Designing a minibinder against a bacterial NIL domain-containing protein

Target, the NIL domain-containing protein: MATTRRRVQLVYPKHLVDKPILWQLGQQFQVITNIRRANVDAECGWIDLELEGEEDEMERAIAWLRQVGVEVNPVERQVIE

Starting binder: GKEEEERREKLRKFALEIFLEEFRKRGISEEEIEEYKDDIERLVEQVVEVLLENPDPKNQKAIIKFLFVQHFGDFDEEEDQ

Co-folded model of the target and the binder:
């Protein structure tokens, strides 16, 4: 019932950088995504992402991201230059 | 201010041009691209915010392509046939 908001960092291994992970996420889960930051280089990509939705739905979405190989980290005290 | 709006407009145009290039590489017609107009504009606004927070202009094109792929999944299926 209650919606919540989480901010996470998604770290993509090289083989997932060219896959439509956020599109697939939106097709499977009732979550709203908002991209706050992103970068990519030859070895990986990352997205600083806000998720909004019901807590259980967000937990399932995060578990799915990890299952497909995306690293998911909280963004509170992990801002490193 | 007016200078910030000009900078945003330059980034918006750059991001849009890269998106159109990516659509065309995948064989998407101008008429089909027009069908995605609202989705494109919504994503471009997020991309502009990402680029404003990312002072490294040499990597901007790569960032735009990365975010394009994340959101336009129907066109990234290379394993057809």

All structures and outcomes here are computer predictions, with nothing measured in a lab.

1. True or false: V50N/F66L weakens the starting binder, our first template. Result: true, predicted binding is weaker. In binder helix 3, leucine keeps F66's contacts with target V17, V40 and I47 but loses Y12 and G45. In helix 2, N50 trades packing against target R37 and A38 for a hydrogen bond to the A38 backbone. Neighboring contacts shift too, but reduced nonpolar packing is a plausible cause.

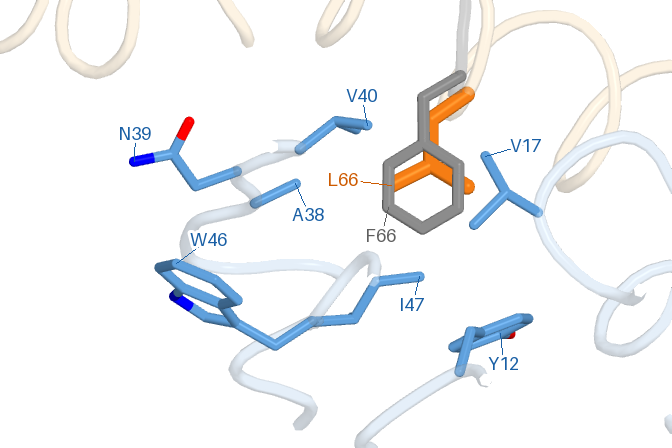
F66L near target Y12, V17, V40 and I47, with the old side chain gray, the new one orange and target residues blue. These views use one predicted model apiece and draw its polar contacts as dashes; the text counts only contacts that most of the models share.

2. Where does R42K/A62R land relative to the template? Result: above it in predicted binding, so this design becomes the template. Binder position 42 has no lasting target contact with either side chain, and R62, like the alanine, only grazes target V40. Binder V69 shifts from target D18 toward P20, and binder H71 leaves target I35. These small changes do not explain the gain.

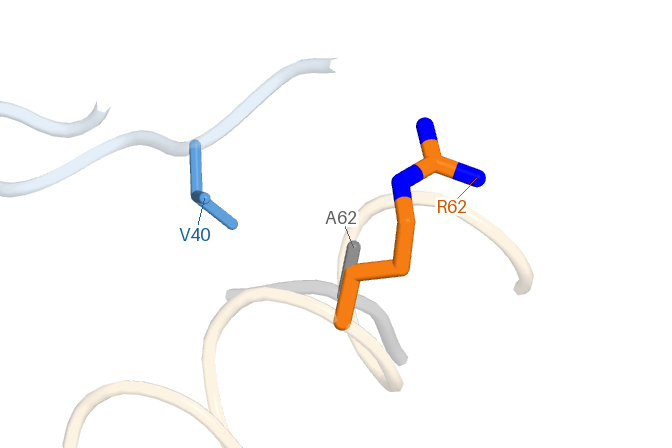
A62R beside target V40.

3. Could K42Q/I63T strengthen binding? Result: no, it is predicted to reduce it. Binder position 42 stays out of contact. T63 keeps the packing against target N39 and adds A38 and a hydrogen bond to the V40 backbone, but binder L67 loses target A38 and I47. The new polar contact may not repay that lost hydrophobic packing.

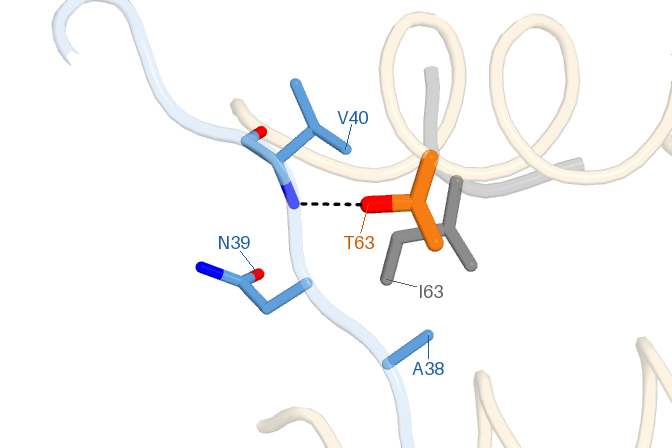
I63T with target A38, N39 and V40.

4. Would V69I/Q70D count as an affinity-maturing change? Result: no, modelled affinity erodes. Binder Q70, in helix 3, hydrogen-bonds to target Y12 and to the backbone at K19, I21, L22 and W23. Aspartate keeps most of this but loses the K19 bond, perhaps because its shorter, charged side chain cannot donate a hydrogen bond. Binder I69 also moves from target P20 to D18 and K19, so either mutation could be responsible.

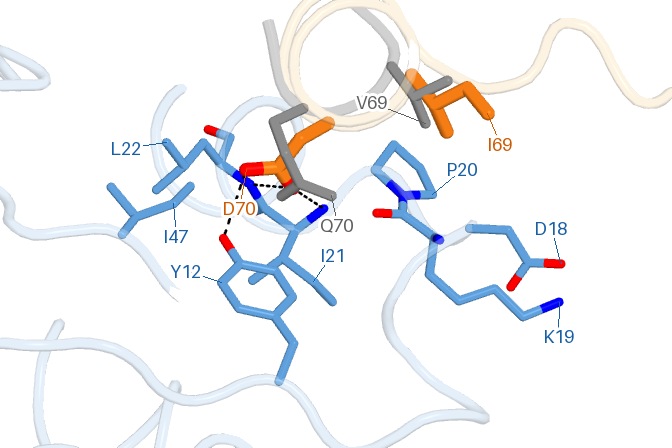
V69I and Q70D among target Y12, D18, K19, P20, I21 and L22.

5. Does K42N/F66R tend to improve or spoil binding? Result: it spoils predicted binding, by a large margin. Binder R66 still lies against target V17 and V40 and hydrogen-bonds to the V17 backbone, but gives up Y12, G45 and I47. With binder N42 making no steady contact, the likelier cause is a charged group replacing an aromatic ring in a mostly nonpolar pocket.

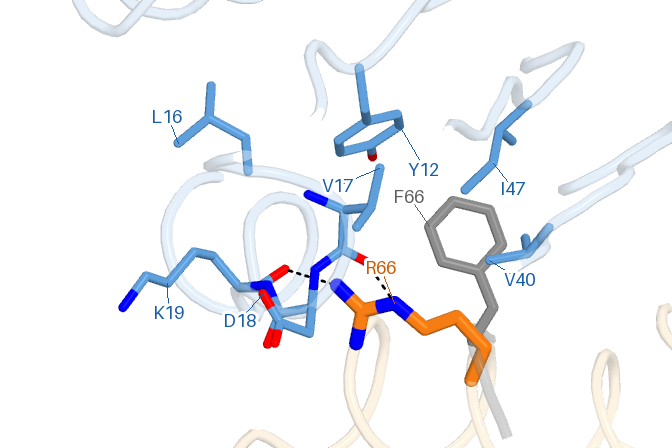
F66R near target Y12, V17, V40 and I47.

6. True or false: E53Q/N59Y makes a weaker binder. Result: true, computed binding drops. In the template, E53 of helix 2 forms a salt bridge with target R37, whereas neutral glutamine only brushes R36 and R37. Binder Y59 rests against target N39 without the hydrogen bond that N59 makes. Losing the charge pair is a reasonable explanation, though the two mutations are not tested apart.

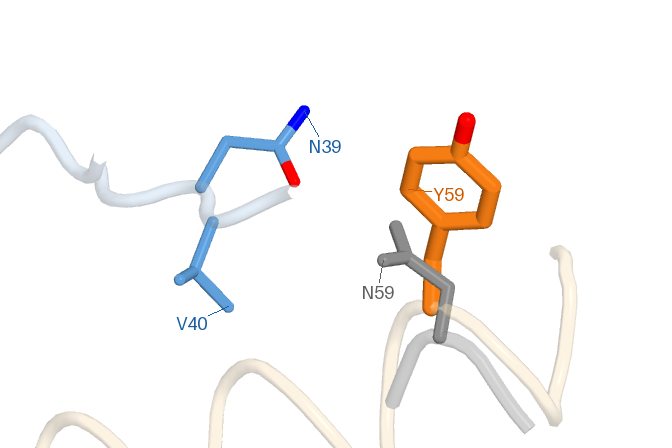
N59Y beside target N39 and V40.

7. Where does N54D/Q70N land against the template? Result: below it in predicted binding. Binder loop position 54 hardly meets the target either way. N70 keeps glutamine's amide and the bonds to target Y12, L22 and W23, but loses those to the K19 and I21 backbone. Asparagine is one methylene shorter, which suggests that reach matters here as well as chemistry.

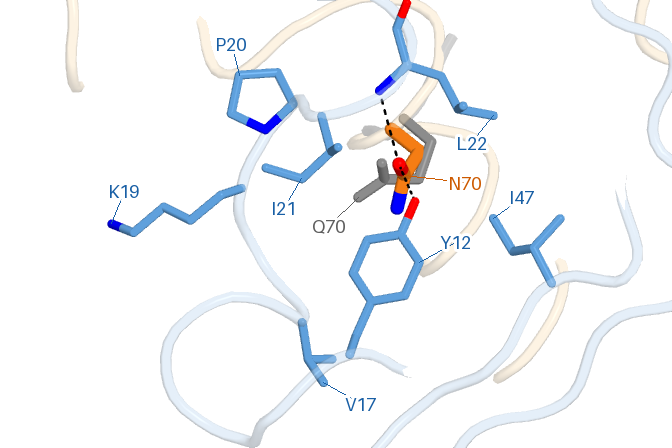
Q70N with target Y12, K19, I21 and L22.

8. Could R62K/I63Y tighten the binder's hold? Result: no, the predicted hold is far weaker. Both new side chains pack against target V40, and binder Y63 hydrogen-bonds to target N39 while binder N59 stops doing so. The contacts do not explain so large a drop, although tyrosine may be too bulky for this spot on helix 3.

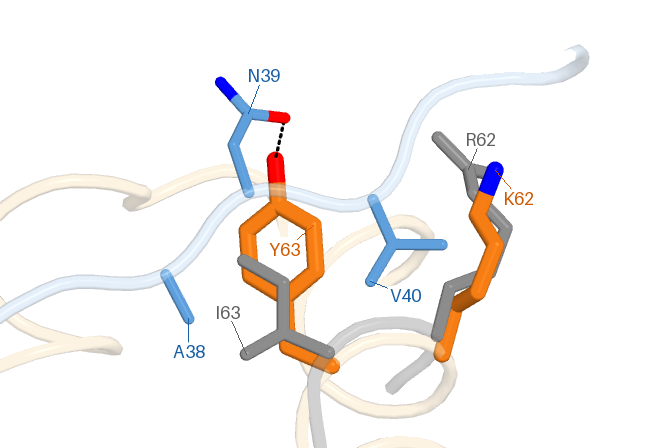
R62K and I63Y near target A38, N39 and V40.

9. Would E53D/F66L mature the binder's affinity? Result: no, affinity is expected to fall. Binder D53 keeps the negative charge but loses the salt bridge to target R37, presumably for lack of length. Binder L66 retains only target I47 from the pocket that phenylalanine fills. Both losses may contribute, and new packing by binder R62 and I63 does not make up the difference.

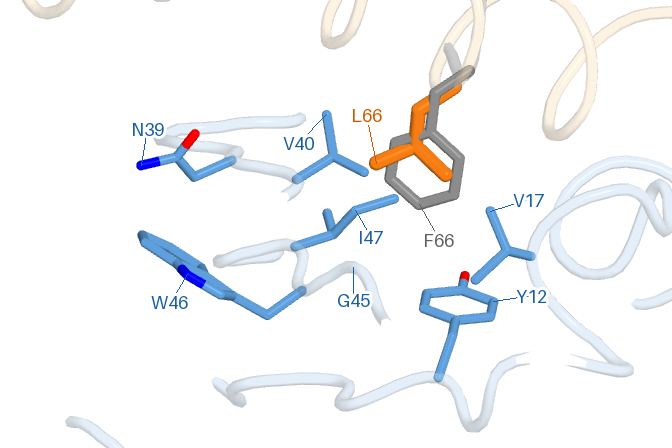
F66L among target Y12, V17, V40, G45 and I47.

10. Is Q46Y/G73V likely to help or harm binding? Result: it harms predicted binding greatly. Binder Q46, in helix 2, lies against target N34 and hydrogen-bonds to the I35 backbone, while tyrosine bonds to N34 instead. V73 in the binder's loop gains packing with target W23, but binder L67 loses target I35. A bulky ring against the target strand, or the loss of a flexible glycine, could be disturbing the fit.

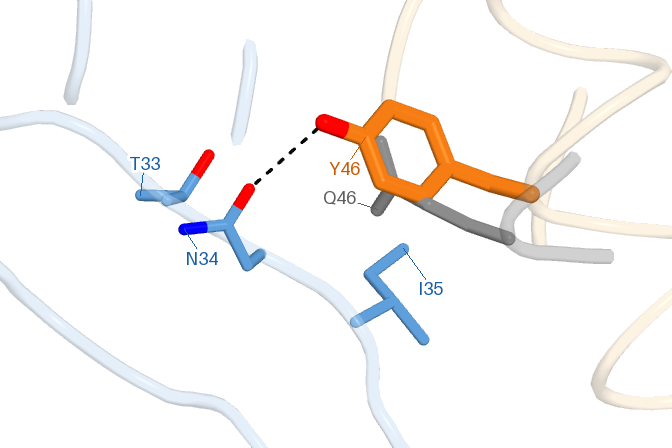
Q46Y beside target T33, N34 and I35.

11. True or false: E53K/F72L loosens binding. Result: true, the modelled interaction weakens. Binder K53 puts a positive charge close to target R37, replacing a salt bridge with probable repulsion. Binder L72 loses only a glancing contact with target W23. Designs with glutamine, aspartate or lysine at 53 all fare worse, which points to a preference for glutamate, although each carries a second mutation.

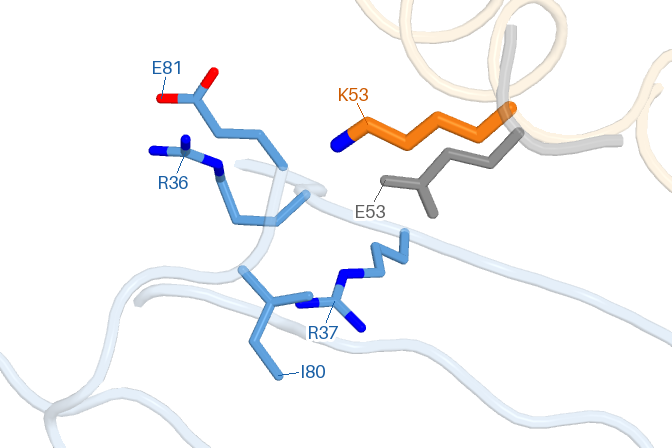
E53K near target R36, R37, I80 and E81.

12. Where does N54Y/F66W stand relative to the template? Result: above it in predicted binding, and it becomes the new template. Binder W66 keeps all of phenylalanine's partners, adds target N39 and W46, and hydrogen-bonds to the V17 backbone. Its larger ring probably fills the pocket better while offering an NH donor. Binder Y54 also settles against target N39 and binder R62 bonds to the target V40 backbone, though binder L67 loses target I47. The gain cannot be assigned to either mutation alone.

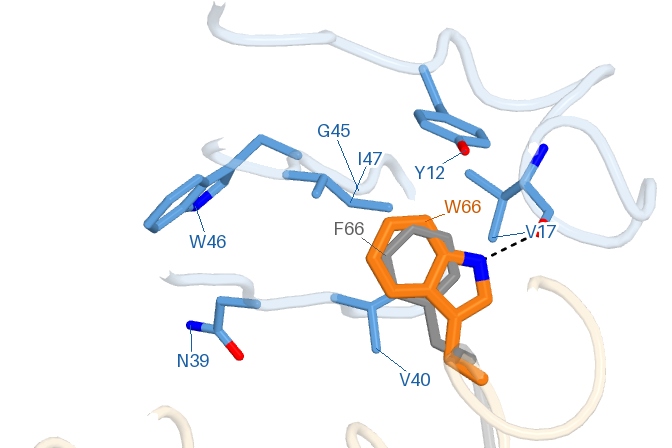
F66W among target Y12, V17, N39, V40, G45, W46 and I47.

13. Could N59I/E77T boost binding? Result: no, predicted binding stays about level, and the template is kept. Binder I59 gives up the hydrogen bond to target N39, while binder loop position 77 has no lasting contact before or after. That bond therefore seems dispensable, at least in this template.

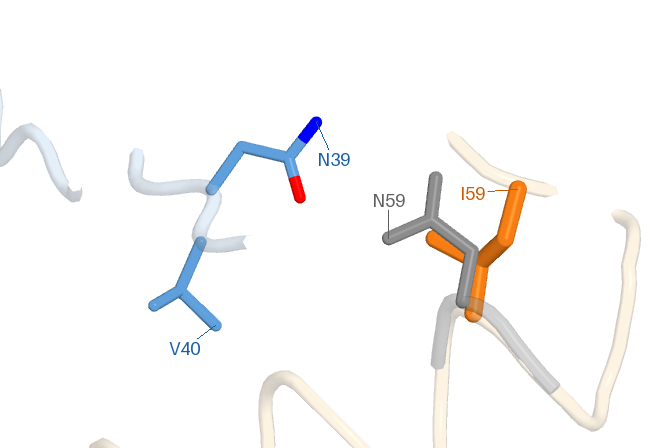
N59I beside target N39 and V40.

14. Would Q46E/H71N be an affinity-maturing step? Result: no, computed affinity is roughly flat, so neither mutation is kept. Binder E46, similar in shape to glutamine, preserves the contact with target N34 and the I35 backbone bond, and adds packing against I35. Binder position 71 only skims the target with either side chain.

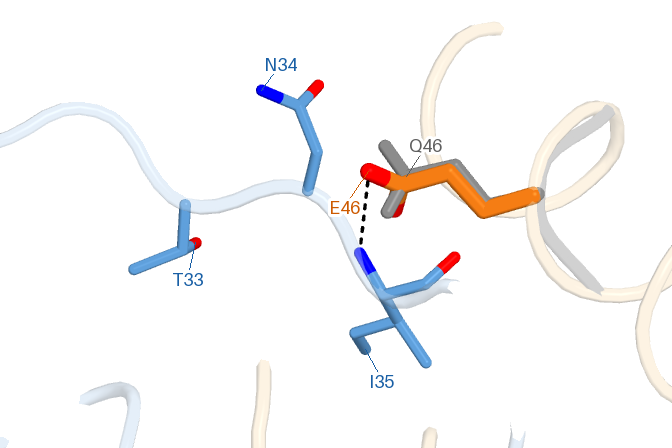
Q46E with target T33, N34 and I35.

15. Does Q46E/E77T tend to improve or spoil binding? Result: it is predicted to do neither, and the template stands. Here binder E46 lies against target N34 but lacks the bond to the I35 backbone, and binder T77 stays out of contact. Losing that bond appears to cost little, so it is unlikely by itself to explain design 10.

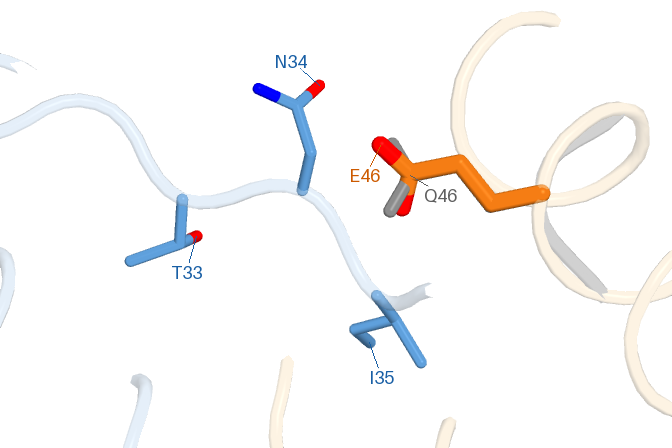
Q46E near target T33, N34 and I35.

16. True or false: K13R/Q46E weakens the binder. Result: false, predicted binding barely shifts, and the template is unchanged. Binder position 13, in helix 1, makes no steady target contact as lysine or arginine. Binder E46 again keeps only the packing against target N34, suggesting that size matters more than charge at this position.

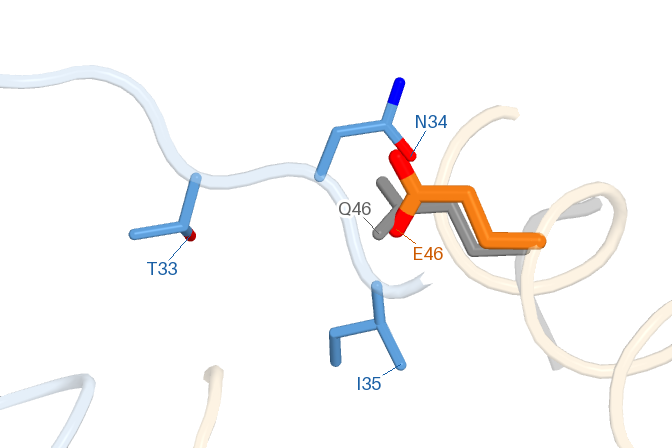
Q46E alongside target T33, N34 and I35.

The best overall is design 12, which carries R42K/N54Y/A62R/F66W. It is predicted to bind far better than the starting binder, and its interface is modelled with confidence.

Final binder: GKEEEERREKLRKFALEIFLEEFRKRGISEEEIEEYKDDIEKLVEQVVEVLLEYPDPKNQKRIIKWLFVQHFGDFDEEEDQ

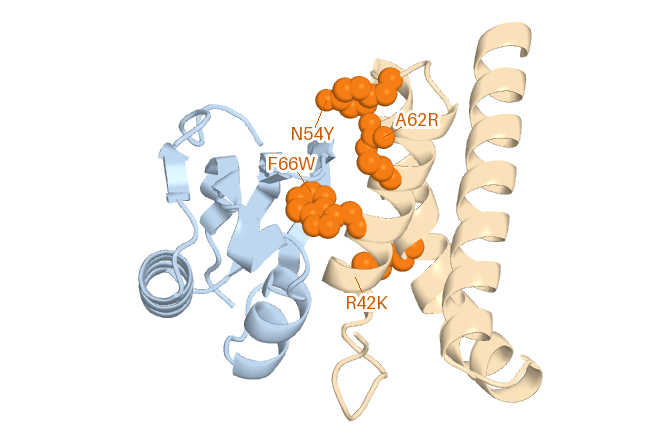
The whole final complex, with the target pale blue, the binder pale orange and the side chains of R42K/N54Y/A62R/F66W as orange spheres.

The predictions favor a binder anchored by positions 66 and 70 of helix 3. Position 66 suits a large aromatic, tryptophan in the best design, in the pocket around target Y12, V17, V40 and I47. Position 70 suits glutamine, whose amide reaches target Y12 and the backbone at K19, I21 and L22. In helix 2, glutamate is favored at 53 to pair with target R37, while 46 accepts glutamine or glutamate. Along the target strand from I35 to V40, binder V50, I63 and L67 supply nonpolar packing, supported by Y54 and a hydrogen bond from R62.

Because the mutations come in pairs, each of these preferences is an inference. With that caution, the predictions argue against leucine or arginine at binder position 66, shorter side chains at 70, breaking the salt bridge at 53, and polar replacements at 50 or 63. Tyrosine at 46 or 63 and valine at 73 also appear in designs with large predicted losses. An added hydrogen bond seems a poor trade wherever it costs nonpolar packing against this target.